User: The target is an acetyltransferase: MTGQITLEETASGGTYTYRDGDHPAAEMTFSKTGEKLIIIDHTEVPQVFRGQGVGVKLVERAVEDVRAAGKKIIPLCPFANAQFKRHPEWHDVLSGRLREK

The starting nanobody, numbered sequentially along its chain, is: QVQLQESGGGLVQPGGSLRLSCAASGYTFSNVFDNWVRQAPGEGREWVSGIFDSTGVPYYADSVKGRFTIARDNVKNTLYLLMDSLKSDDTAVYYCARLDLDRGGRIAKFYWGQGTQVTVSS

All structures here are computed, so every effect on binding is a prediction rather than a measurement.

The first round changes the binder's L to F at position 101 and R to P at 103, both in CDR3. L101 rests on target L76, while R103 has no stable partner. What happens?

Model: The pair is predicted to weaken binding, so the starting design stays. The binder shifts, neither new residue holds a contact, and binder F33, W47 and F52 each lose some packing. Either edit could cause the shift.

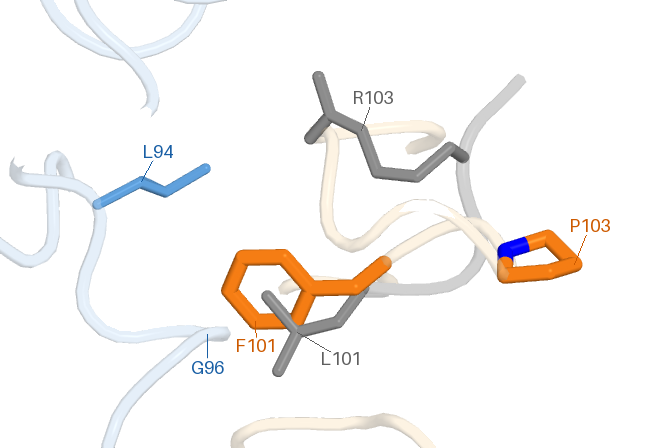
L to F at 101 and R to P at 103, old binder overlaid on the new pose, with old side chains gray, new ones orange and target L94 and G96 blue. Each close-up shows one of several predicted models, with close polar atoms joined by dashes; the text goes by what most predictions agree on, which may be fewer bonds.

User: Next come F to A at position 33, R to Y at 103 and 106, and I to Q at 107. F33 lies against target I39, I74 and L76, R106 pairs with target E27, and I107 grazes target G14 and F30.

Model: This comes out far behind in the prediction and is dropped. No reliable pose emerges. Stripping a ring from that hydrophobic patch is a plausible cause, though not an isolated one.

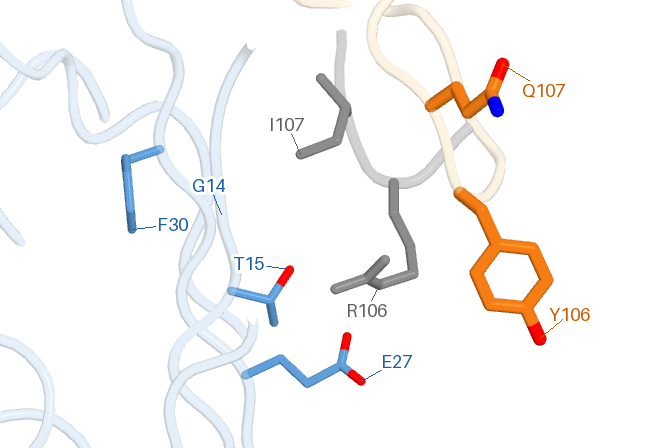
R to Y at 106 and I to Q at 107, overlaid on the earlier pose near target G14, E27 and F30.

User: What about N to P at position 35, R to Q at 103, R to K at 106 and I to T at 107? N35, in CDR1, brushes target T33 and I39.

Model: Binding is predicted to diminish sharply, and the starting design stands. The variant cannot be placed with confidence. Proline might distort the backbone at 35, but there are no contacts to confirm a cause.

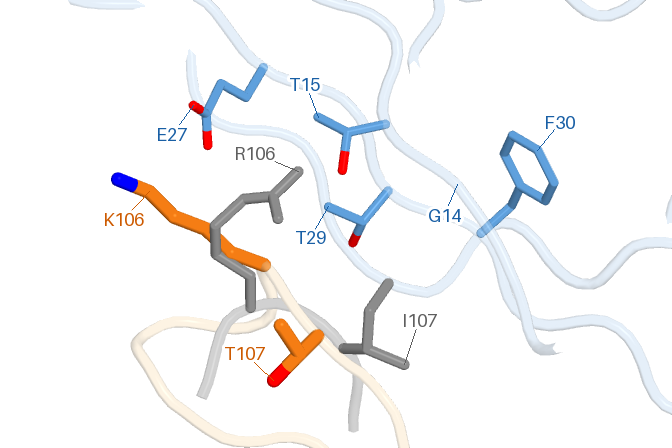
R to K at 106 and I to T at 107, overlaid on the earlier pose near target E27, T29 and F30.

User: In CDR2, take F to Y at position 52 and V to M at 57. Both old residues touch target R99, and F52 also meets target L76.

Model: These edits are predicted to strengthen binding and carry forward. Y52 keeps both partners, while M57 spans target R97 and R99. Methionine's longer reach probably adds packing along the arginine side chains, though the two edits are not separated.

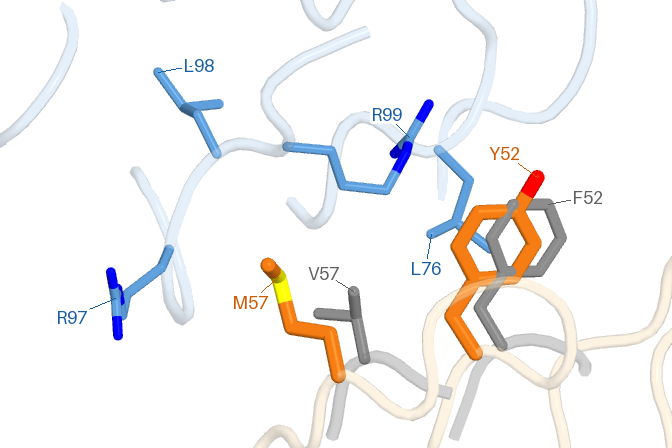
F to Y at 52 and V to M at 57, beside target L76, R97 and R99.

User: And R to K at position 106 with F to H at 110? R106 forms the salt bridge to target E27, and F110 sits on target S31 and T33.

Model: The pair comes out ahead in the prediction, becoming the best design so far. H110 hydrogen-bonds to target T33 and the K32 backbone, while K106 has no lasting contact. Binder N35 replaces V37 against target T33. A polar ring may suit this polar stretch of strand better.

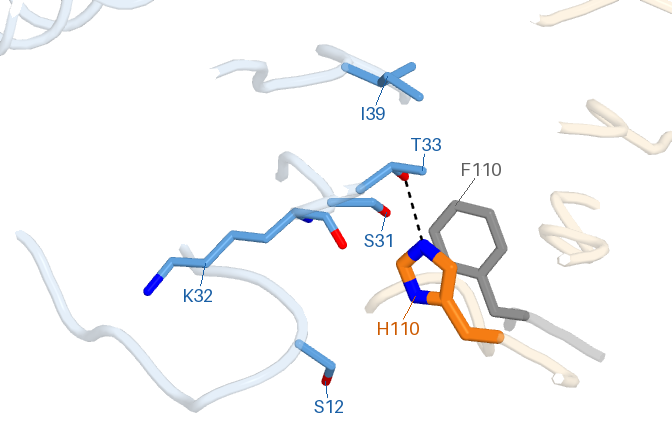
F to H at 110, with target S31, K32 and T33.

User: Now Y to G at position 59 and L to V at 99. Y59 covers target I74 and G96, and L99 meets target S31 and I39.

Model: Predicted binding weakens greatly, so neither is kept. No dependable pose remains, perhaps because both edits remove packing surface.

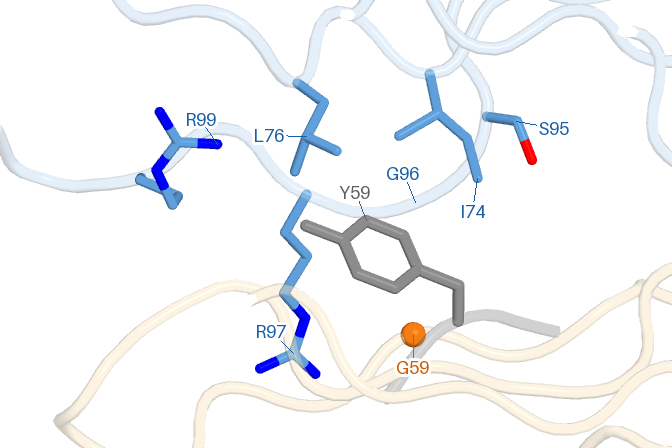
Y to G at 59, near target I74, L76 and G96.

User: This round has D to T at position 53, L to I at 99, L to F at 101 and I to H at 107. D53 has no regular partner. L99 touches target S31 and I39, L101 now only skims target D41 and L76, and I107 rests on target T29.

Model: Together they are predicted to boost binding, and all are kept. I99 packs against target S31 and T33, and F101 against D41 and L76. T53 stays free, and H107 just reaches target T15. Binder N35 gains a hydrogen bond to target T33 and binder T55 meets target R99, though some other contacts lapse. The larger ring may fill space better, but F101 also appears in the losing first round, so context seems to matter.

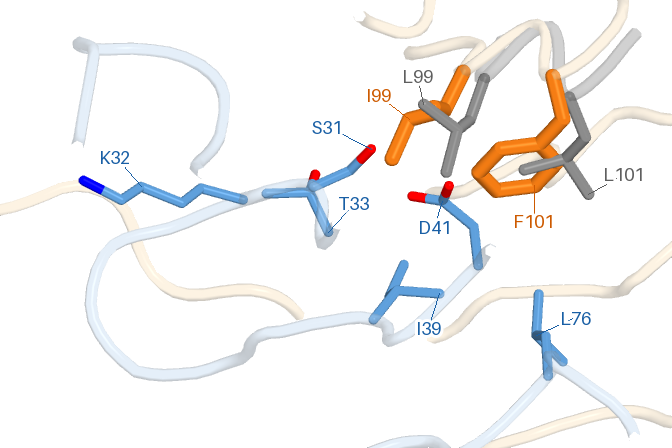
L to I at 99 and L to F at 101, with target S31, T33, D41 and L76.

User: How about F to W at position 33 with Y to G at 59? F33 contacts target I39 and I74, and Y59 contacts target I74, L76 and G96.

Model: The prediction puts this far behind the best design so far. W33 adds target L76, but G59 holds nothing. Losing the tyrosine likely outweighs anything the bigger ring offers.

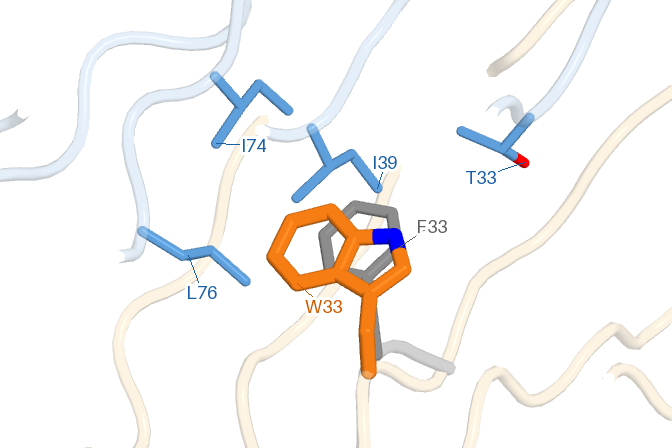
F to W at 33, among target I39, I74 and L76.

User: Consider Y to W at position 52, T to Y at 55, Y to F at 59 and F to R at 101. On the target, the old residues respectively touch L76; R99; I74, L76 and G96; and D41 and L76.

Model: The set is predicted to diminish binding greatly and is discarded. W52 and Y55 both reach target R99, but F59 and R101 lose target L76, and binder N35 loses its hydrogen bond. Those losses may contribute, although binder W52 and F33 do contact L76.

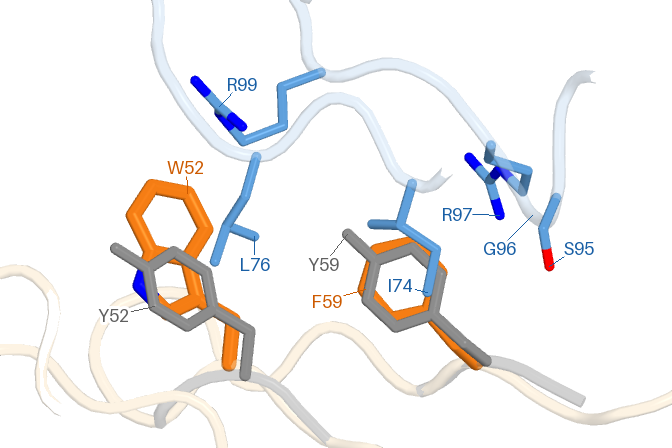
Y to F at 59 and Y to W at 52, with target I74, L76 and R99.

User: What of S to D at position 30 and K to D at 109? Neither old residue consistently touches the target.

Model: Predicted binding is about the same, and the edits are not adopted. Both aspartates stay off the target, which probably explains it, though binder K106 picks up target T15.

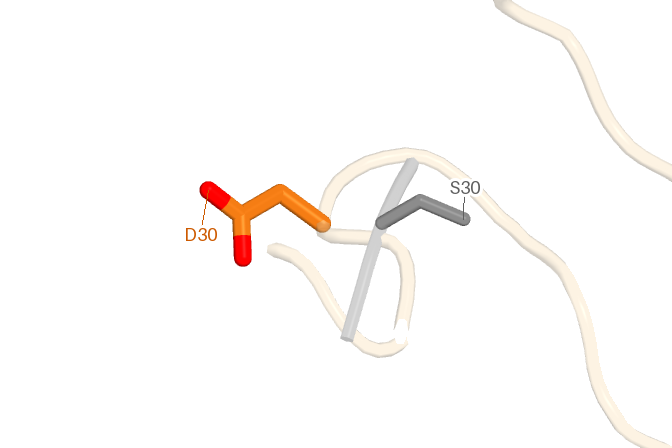
S to D at 30, with no target residue close enough to show.

User: Then V to A at position 32, D to L at 34, S to V at 54 and G to D at 56, all without stable target contacts beforehand?

Model: The prediction comes out roughly level, leaving the best design so far unchanged. Binder G105 gains a backbone hydrogen bond to target D41, but the new residues find no partners, so they likely matter little.

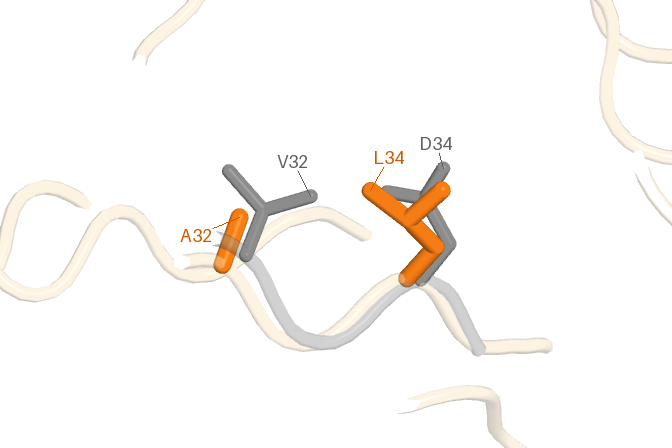
V to A at 32 and D to L at 34, with no target residue in range.

User: Next are F to L at position 29 and R to P at 103. F29 has no firm contact, while R103 now forms a salt bridge with target D41.

Model: Little changes in predicted binding, and neither edit carries forward. P103 makes a backbone hydrogen bond to target H42, possibly offsetting the lost bridge.

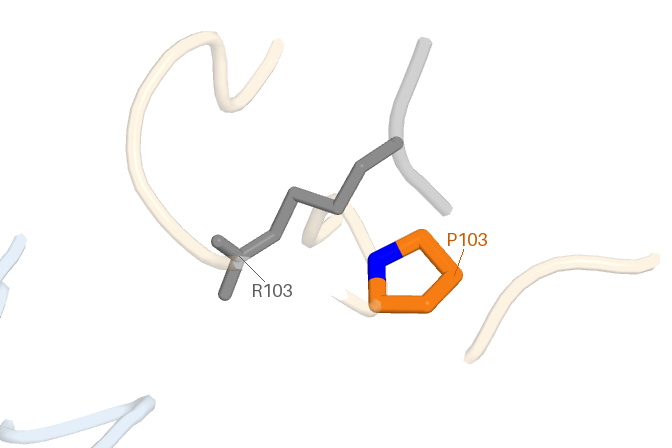
R to P at 103, old binder overlaid on the new pose, with no target residue near enough to draw.

User: Take Y to M at position 52, T to D at 55, M to D at 57 and F to H at 101. Y52 and F101 share target L76, and T55 and M57 share target R99. M57 also meets target R97, and F101 target D41.

Model: This falls far behind in the prediction and is set aside. M52 keeps target L76, H101 moves to target H42, and both aspartates merely graze target R99. Opposite charge apparently does not replace packing on these arginines, though the other edits may share the blame.

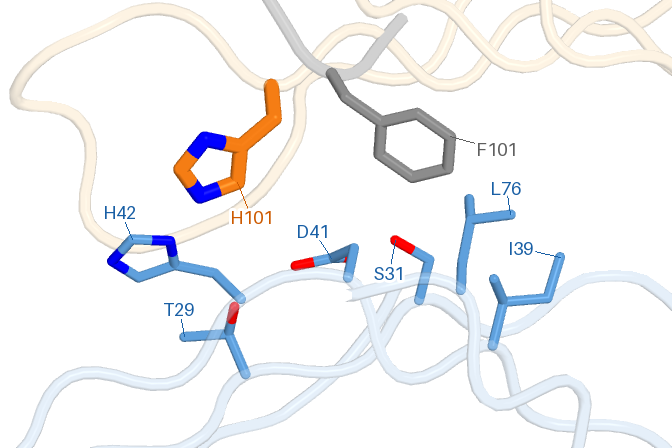
F to H at 101, near target D41, H42 and L76.

User: And N to R at position 35 with R to Y at 103? N35 packs against and hydrogen-bonds to target T33, and R103 pairs with target D41.

Model: They are predicted to weaken binding severely and are dropped. R35 retains both interactions, but Y103 has no partner and binder I99 loses target T33. Since proline at 103 is tolerated alongside L29, crowding by R35 is a reasonable guess, but the contacts do not fully explain the drop.

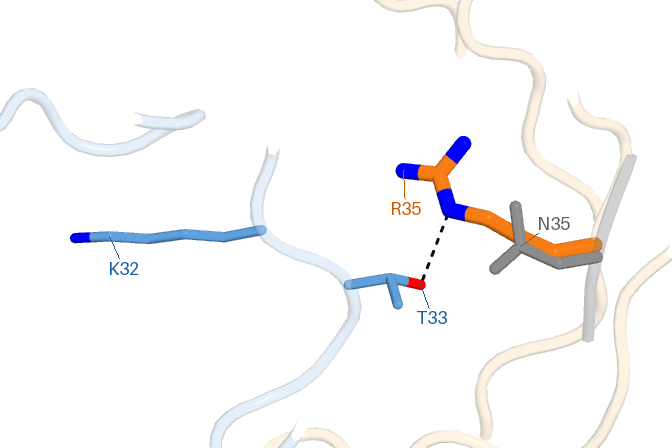
N to R at 35, beside target K32 and T33.

User: What about F to L at position 33, N to S at 35, Y to E at 59 and R to T at 103? Their respective target partners are I39 and I74; T33; I74, L76 and G96; and D41.

Model: Predicted binding diminishes steeply, so nothing is kept. The binder has no convincing placement. Putting a charge against the hydrophobic patch while removing two rings may be responsible.

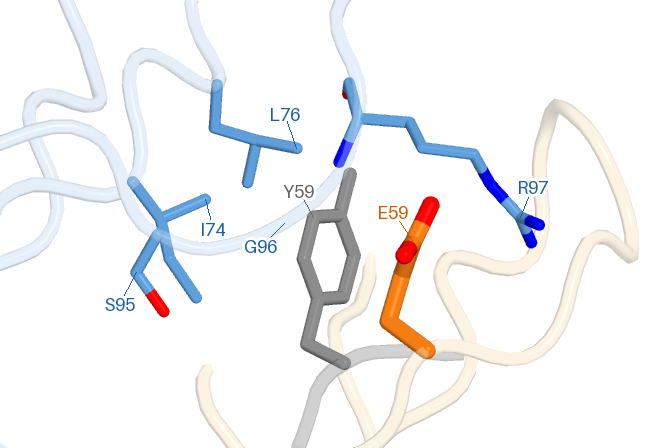
Y to E at 59, with target I74, L76 and G96.

User: Now Y to R at position 52 and F to Y at 101. Both old rings lean on target L76, and F101 also on target D41.

Model: The pair comes out behind in the prediction and is not retained. Those contacts persist and Y101 adds a hydrogen bond to target S31, but binder N35 loses target T33 and binder T55 loses target R99. The new bond seems not to repay those losses.

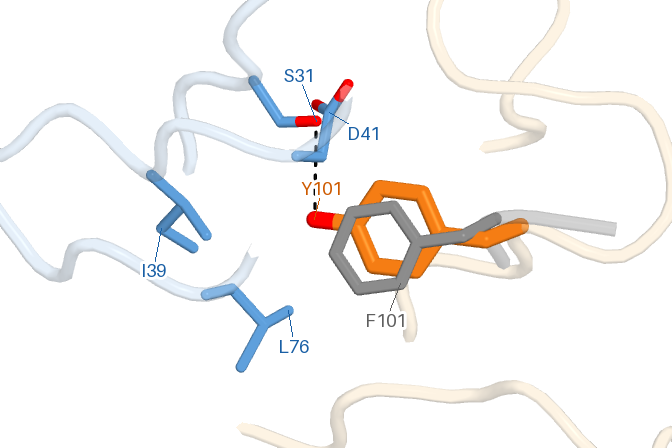
F to Y at 101, with target S31, D41 and L76.

User: Which design is best overall, and what does this target want?

Model: The round seven design, which includes the edits of rounds four and five, comes out far ahead of the start in the prediction, with a confidently modelled interface: QVQLQESGGGLVQPGGSLRLSCAASGYTFSNVFDNWVRQAPGEGREWVSGIYTSTGMPYYADSVKGRFTIARDNVKNTLYLLMDSLKSDDTAVYYCARIDFDRGGKHAKHYWGQGTQVTVSS

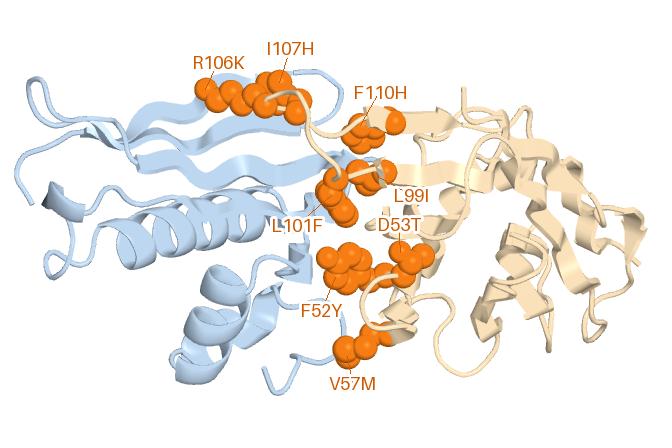
The whole final complex, target pale blue and binder pale orange, with side chains that differ from the start as orange spheres.

The predictions favor aromatic binder residues F33, W47, Y52, Y59 and F101 over the target's hydrophobic L37, I39, I74 and L76, with uncharged T55 and M57 along its arginines. Near target S31, T33 and S12, they favor binder I99 for packing and N35 and H110 for hydrogen bonds. Binder R45 bonds backbone to backbone with target E35. Binder R103 and K106 pair with target D41 and E27, though the former bridge appears replaceable.

Because edits come in groups, individual preferences remain inferences. The predictions argue against replacing binder Y59, shrinking F33, putting proline or arginine at 35, or introducing charge at 52, 55, 57 or 101.